User: The target is a Streptococcus DUF6054 family protein: MGERLNRLVLQTTEKPQAIFDRLVTEVNADLAEVVKHDLGSQQVVLAVFEKFYFRVESYVSVTLHLTSSAGWVVADVIGSGGGGGFLNISWGANSDFASLFTDALRKQGFEWLNTEK

The starting nanobody, numbered sequentially, is: QVQLQESGGGLVQAGGSLRLSCAASGGTFSSLPLAWFRQAPGKAREFAAGISPRGGYTDYEDSVKGRFTISRDNAKNTMYLQMNSLKPEDTAVYYCAAIEKISGGGGGGYDIIFYWGKGTQVTVSS

A model of the two together, with the target as the first chain:
Amino acid sequence: MGERLNRLVLQTTEKPQAIFDRLVTEVNADLAEVVKHDLGSQQVVLAVFEKFYFRVESYVSVTLHLTSSAGWVVADVIGSGGGGGFLNISWGANSDFASLFTDALRKQGFEWLNTEK
Amino acid sequence: QVQLQESGGGLVQAGGSLRLSCAASGGTFSSLPLAWFRQAPGKAREFAAGISPRGGYTDYEDSVKGRFTISRDNAKNTMYLQMNSLKPEDTAVYYCAAIEKISGGGGGGYDIIFYWGKGTQVTVSS
């Protein structure tokens, strides 16, 4: 399994909730779960999105993690494939689905955080 | 358990149009991905078109792309397939399907269940 870091950043005073709401409107996916925390100096939105890919008869998911601190928002986009009784043939679908989120974040002004190990 | 019933099939001349409907009963499919499959005489059942729960994502088999349009009306618990520019090779029994994800009881895995309609015949004459 190849690893790809999908971390983006934006210098903004906007809260993760506003960024998330725009993502939900823009991205063509089903929201499976959302958790939000206001930790005082930090705010967090954690969400899981799903999409059924008909050609491979599998769900893929993306976990979106938005964290704000000190005038910055960090976005992590983590794709994962389905395991619904078939081989993990959904890797192409994982990359495609994750790119919907990173593209939407880029439209909002986020830039890739180059953190290659 | 949701049950699916297709309607709108029939005989149509090549170049014509037909609209299929799929209605759900005994449950709702508003949160489920939906699809149309078709089975031509002597062939395996094949995917034709699919639509996401909110309708924002659609997919089509290459042979029908541009001619068929899938849609859904979740308030009416109904899915549609508009078929235009029909060809004799579109002759088949058309099945609607709903796809349900079943979690593995706290594990990370899941299963997929297809609910199938009984099918409606579409015949395209030359």

Where do they meet?

Advisor: The site spans the target's V27 to A32, a stretch from E50 to Y59, and a glycine-rich loop around G84. All structures and binding outcomes here are computed, not measured. Each mutant is compared with the working design, the best so far.

User: In CDR3, Y110 lies against the target's Y59 and G82 and hydrogen-bonds to the Y59 backbone. Suppose Y110->S is introduced. What happens?

Advisor: Probably little change, so it is not kept. Serine still touches Y59, suggesting the ring and hydrogen bond are dispensable here.

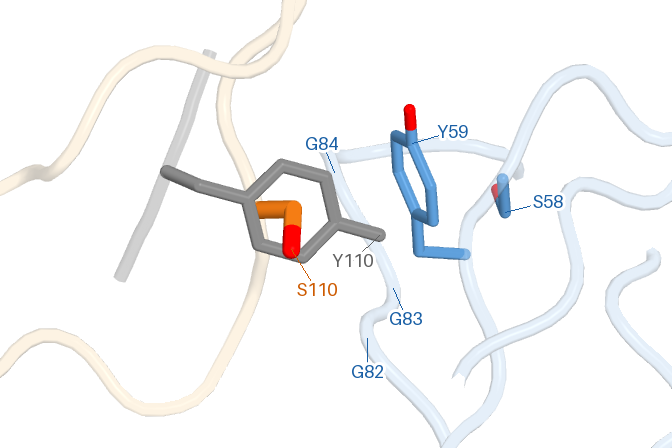
Y110->S near the target's Y59 and G82, with the old side chain gray, the new orange and the target blue. In every panel, a dashed line is a polar contact in that particular model; only those that persist from model to model count as bonds in the text.

User: The binder's G56 backbone bonds to target N28, K101 pairs with E50 and touches Y59, and G105 has no steady partner. Do G56->L, K101->R and G105->A hurt?

Advisor: No, the interaction probably stays the same. Leucine rests against N28, and arginine preserves lysine's contacts, though the binder's R54 loses its bond to target A29.

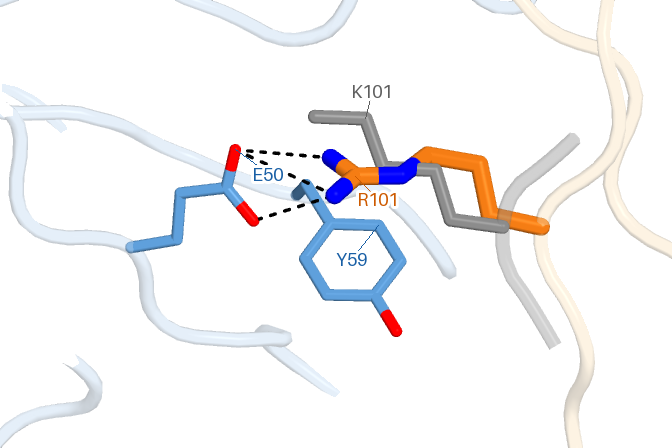
K101->R beside the target's E50 and Y59.

User: CDR3's F114 leans on target E57. What would you expect from F114->Y?

Advisor: Stronger binding, probably, and this becomes the working design. Tyrosine keeps the contact and adds a hydrogen bond to E57, plausibly because its hydroxyl suits the carboxylate. The binder's R54 backbone also gains a bond to target D30.

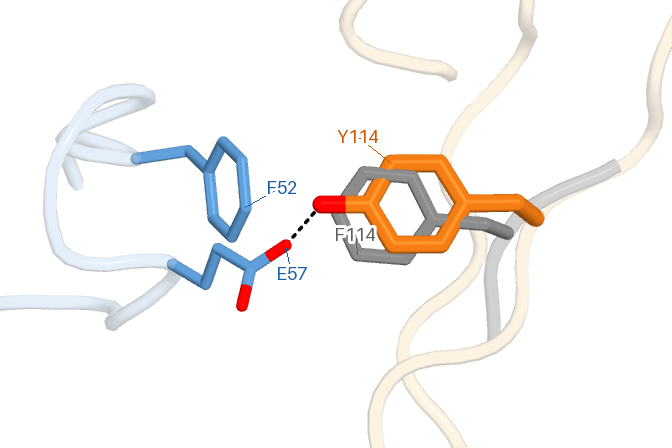
F114->Y with the target's F52 and E57.

User: Which way does affinity move with K101->R, beside target E50 and Y59, plus G104->Y, which replaces a residue with no steady contact?

Advisor: It is predicted to stay put. Arginine keeps the same partners, and the new tyrosine finds none.

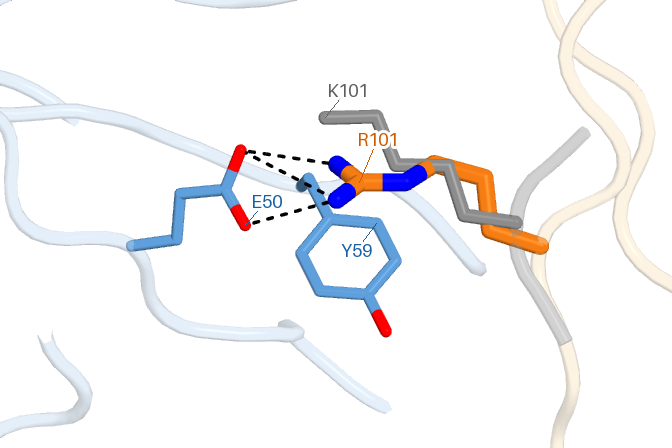
K101->R near the target's E50 and Y59.

User: Is binding lost with K101->R alone?

Advisor: No, it is predicted to be preserved. Either long, positive side chain can apparently reach E50 and lie along Y59.

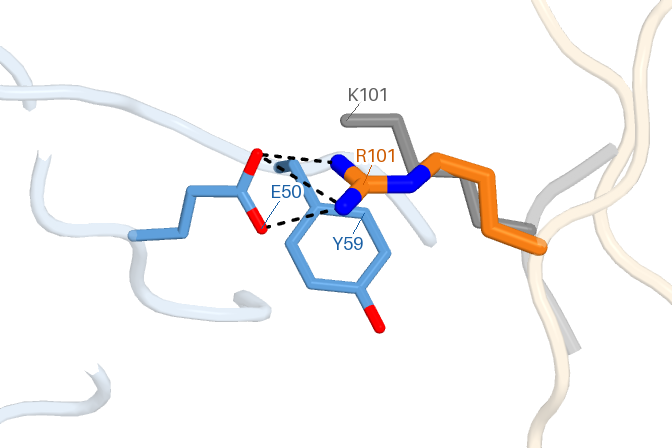
The target's E50 and Y59 around K101->R.

User: CDR2's S52 grazes target D30 and F54, while D111 has no steady contact. Suppose S52->G and D111->E join K101->R?

Advisor: Binding likely improves, and all three are carried forward. G52 only brushes D30 and E111 stays unengaged, but binder R54 replaces P53 against D30, G56 gains a backbone bond with A29, and P33 reaches Y59. Binder D59 loses its salt bridge to R55. Glycine may let CDR2 settle differently, though its effect is not isolated.

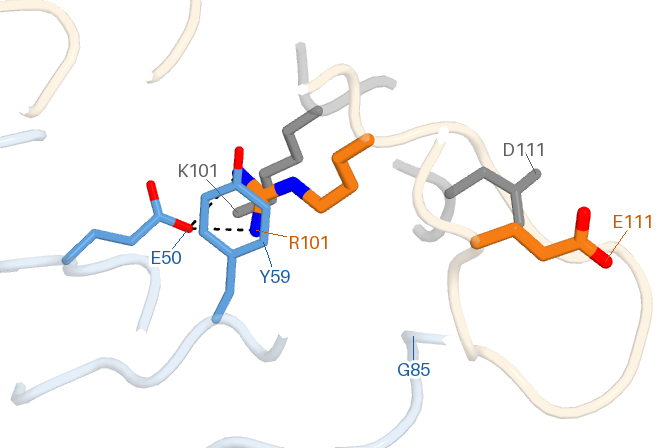
K101->R and D111->E with the target's E50, Y59 and G85.

User: R101 pairs with target E50, Y114 bonds to E57, and I113 lacks a steady partner. Are R101->K, I113->T and Y114->F likely to hurt?

Advisor: No, predicted binding is about the same. The salt bridge and hydrogen bond both disappear, while the contacts with Y59 and E57 remain, so neither polar link seems essential in this combination.

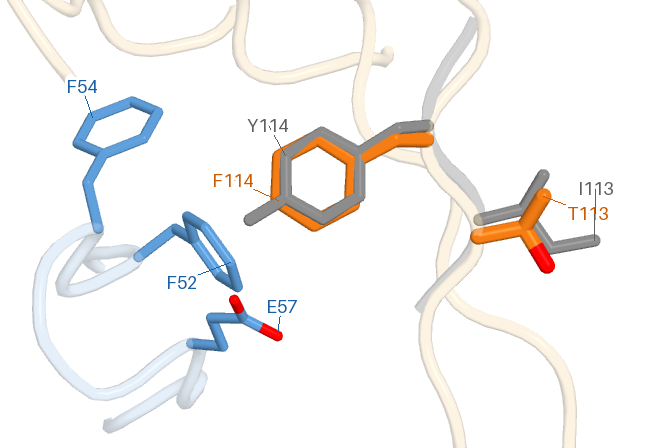
Y114->F and I113->T with the target's F52, F54 and E57.

User: G56 now makes backbone bonds to target A29 and D30, and S103 has no steady contact. What about G56->T and S103->P, with R101->K at E50?

Advisor: Expect weaker binding. Lysine keeps its contacts and proline makes none, but threonine trades both bonds for contact with N28, and binder R54 and Y57 leave D30. The current CDR2 fit may need glycine, although the earlier design tolerated leucine.

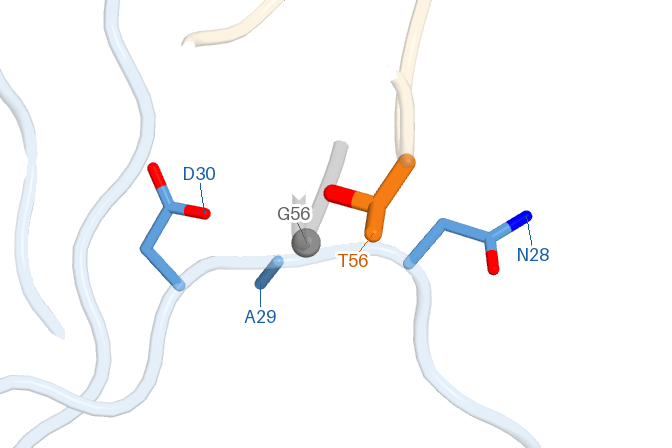
G56->T beside the target's N28, A29 and D30.

User: T58 bonds through its backbone to target N28, and I113 remains unengaged. Where does affinity go with T58->S and I113->K?

Advisor: Upward, by prediction, making this the working design. Serine keeps the bond, lysine finds no steady partner, and R101 loses its bridge to E50. The contacts do not explain the gain.

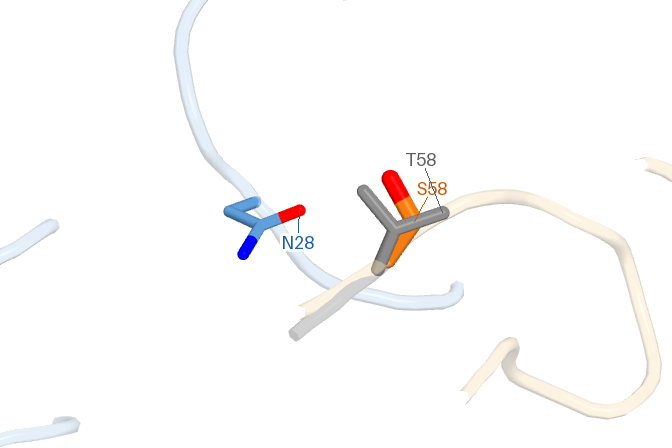
T58->S next to the target's N28.

User: CDR1's L34 only skims target F54. Is binding lost with L34->I?

Advisor: No, it is likely preserved. Isoleucine is just as peripheral, though binder Y57 gains contact with F54.

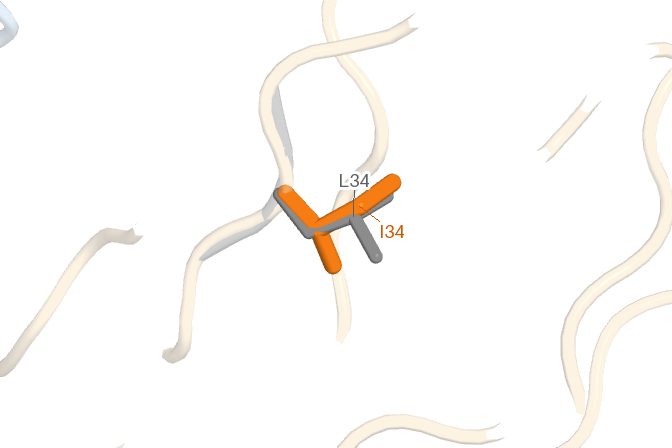
L34->I, with no target residue close enough to draw.

User: G55's backbone bonds to target D30, and I99 sits against F52 and F54. Suppose L34->I comes with G55->P and I99->V?

Advisor: Binding probably weakens greatly. Valine still touches both rings, but proline loses D30, and neighboring CDR2 bonds to A29 and N28 vanish. Proline, with its restricted backbone and missing amide hydrogen, is the likeliest cause, though valine may contribute.

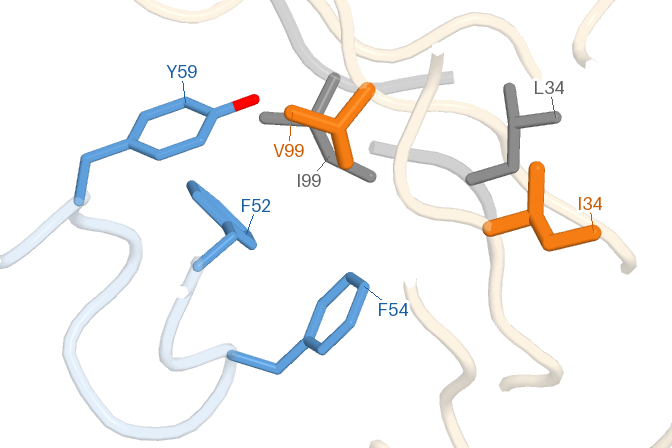
I99->V and L34->I with the target's F52, F54 and Y59.

User: S58 holds target N28, and R101 touches Y59. Do S58->T and R101->K hurt?

Advisor: No, the interaction probably stays the same, with both contacts intact. This hints that I113->K mattered more than T58->S in the earlier gain.

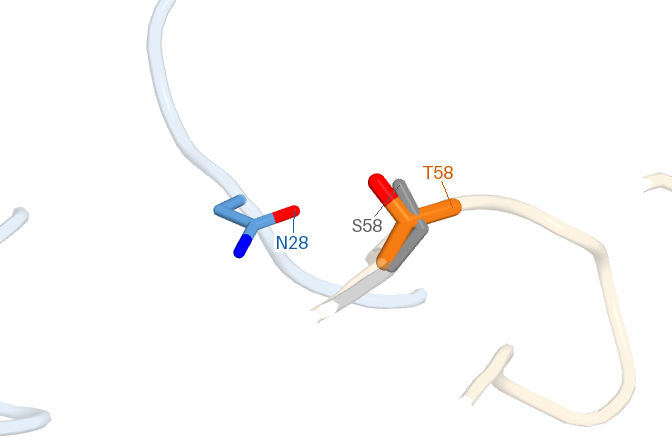
S58->T beside the target's N28.

User: I112 nestles against target F52 and Y59. What would you expect from I112->W?

Advisor: Weaker binding, likely. Tryptophan keeps both contacts and bonds to the E57 backbone, but binder P33 and Y110 lose Y59. Its bulk seems to crowd out its neighbors.

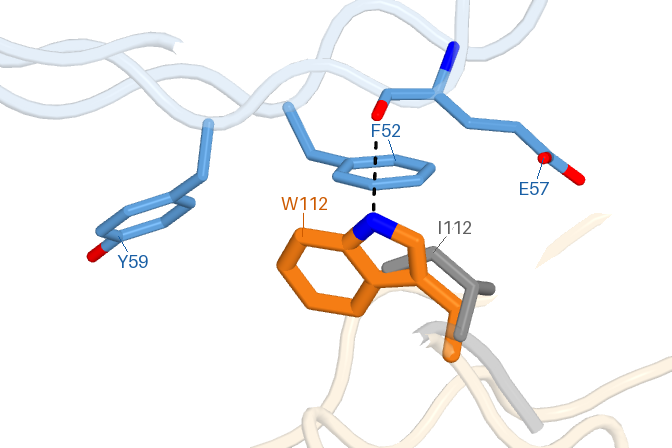
I112->W among the target's F52, E57 and Y59.

User: G56 holds target A29 and D30, Y57 touches N28 to D30, K51 and F52, and D59 engages N28 and K51. Which way does affinity move with G56->E, Y57->N and D59->E?

Advisor: Sharply downward, in the prediction. E56 puts negative charge near D30, N57 retains only N28 and K51, and E59 shifts to F54. Repulsion, the missing ring and the lost K51 salt bridge could all contribute.

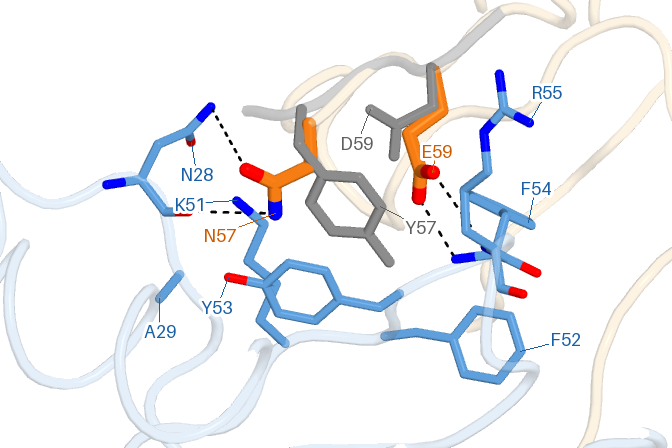
Y57->N and D59->E near the target's N28, K51 and F54, with the old binder laid onto the new pose.

User: P33 contacts target F52, F54 and Y59, G52 brushes D30, and R54 pairs with D30 and touches A32. Is binding lost with P33->Y, G52->Y and R54->H?

Advisor: Yes, predicted binding declines steeply. No reliable bound arrangement emerges, so new contacts cannot be read. Two large rings may not fit where small residues sit, and histidine is a poor substitute for arginine's charge.

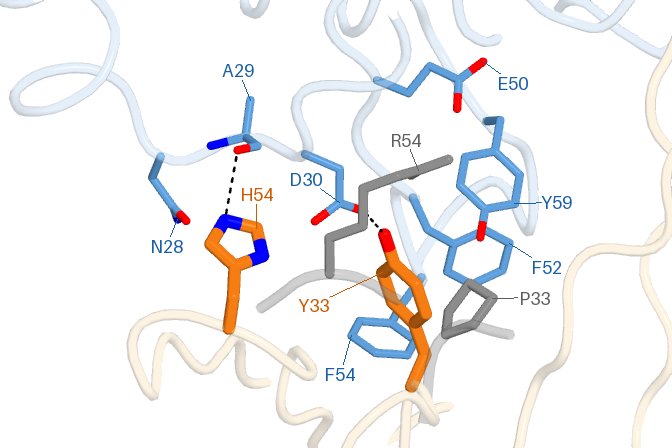
P33->Y and R54->H with the target's D30, F52, F54 and Y59.

User: I51 grazes target F54, G109 grazes G84, and Y114 bonds to E57. Suppose I51->V, G109->V and Y114->P are introduced?

Advisor: Binding probably weakens. V51 stays marginal, while V109 and P114 have no steady contacts. Since phenylalanine is tolerated at 114, losing the ring or bending the backbone may matter more than losing the hydroxyl.

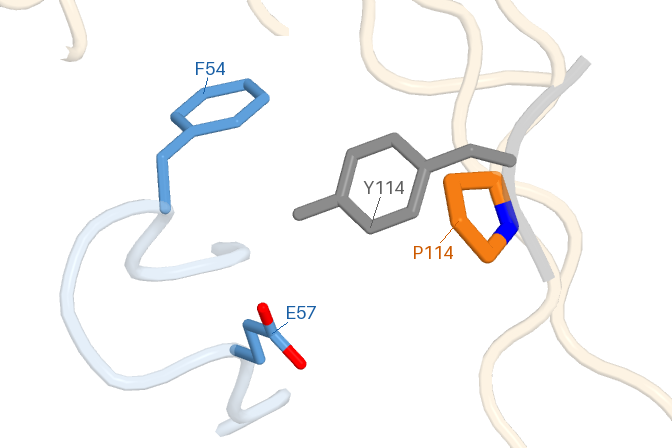
Y114->P near the target's F54 and E57.

User: S58 and D59 bond to target N28, D59 also pairs with K51, and G109 grazes G84. Do S58->L, D59->P and G109->E hurt?

Advisor: Yes, probably a great deal. L58 and E109 make no steady contact, P59 touches F54 instead, and binder G56 and Y57 lose part of their hold on N28 to D30. Disruption of CDR2 is a plausible cause.

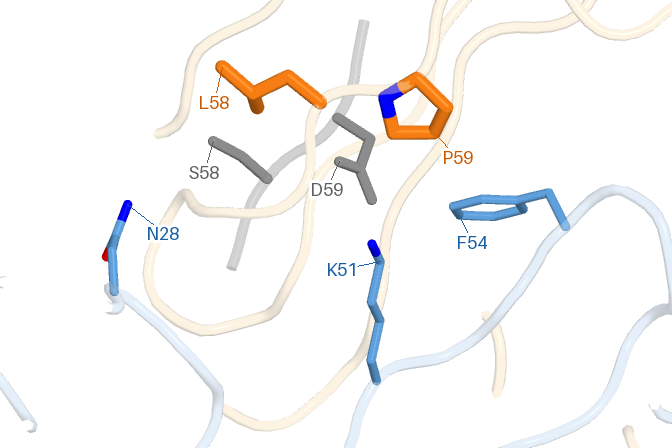
D59->P and S58->L with the target's N28, K51 and F54.

User: Which design is best overall?

Advisor: The one carrying S52->G, T58->S, K101->R, D111->E, I113->K and F114->Y, which is predicted to bind far better than the start: QVQLQESGGGLVQAGGSLRLSCAASGGTFSSLPLAWFRQAPGKAREFAAGIGPRGGYSDYEDSVKGRFTISRDNAKNTMYLQMNSLKPEDTAVYYCAAIERISGGGGGGYEIKYYWGKGTQVTVSS

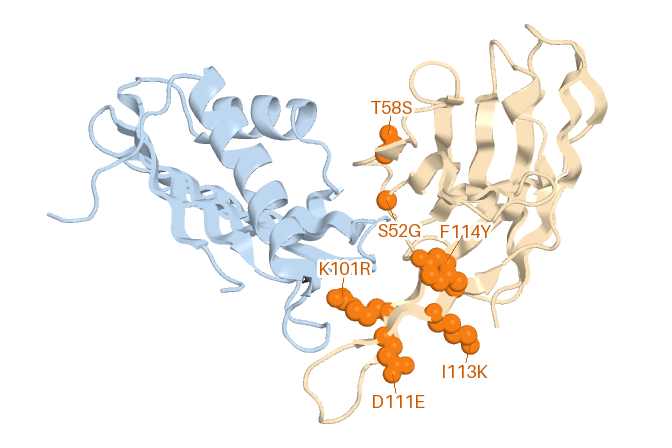
The final complex, target pale blue and binder pale orange, with changed side chains as orange spheres.

User: What does this target want from a binder?

Advisor: The predictions favor a CDR2 that follows the target's N28 to D30 through backbone hydrogen bonds. That means glycines at binder positions 52, 55 and 56, arginine at 54 for D30, tyrosine at 57, serine or threonine at 58, and aspartate at 59 for N28 and K51.

They also favor compact hydrophobic residues, P33, I99 and I112, against the target's aromatic F52, F54 and Y59, with A35 and F47 helping to cover F54. Binder position 114 suits an aromatic ring beside E57, preferably tyrosine, while 101 accepts lysine or arginine.

They disfavor tryptophan at 112. With less certainty, because these mutations come in groups, they also disfavor proline at 55, 59 or 114, large rings at 33 and 52, and negative charge near the target's D30.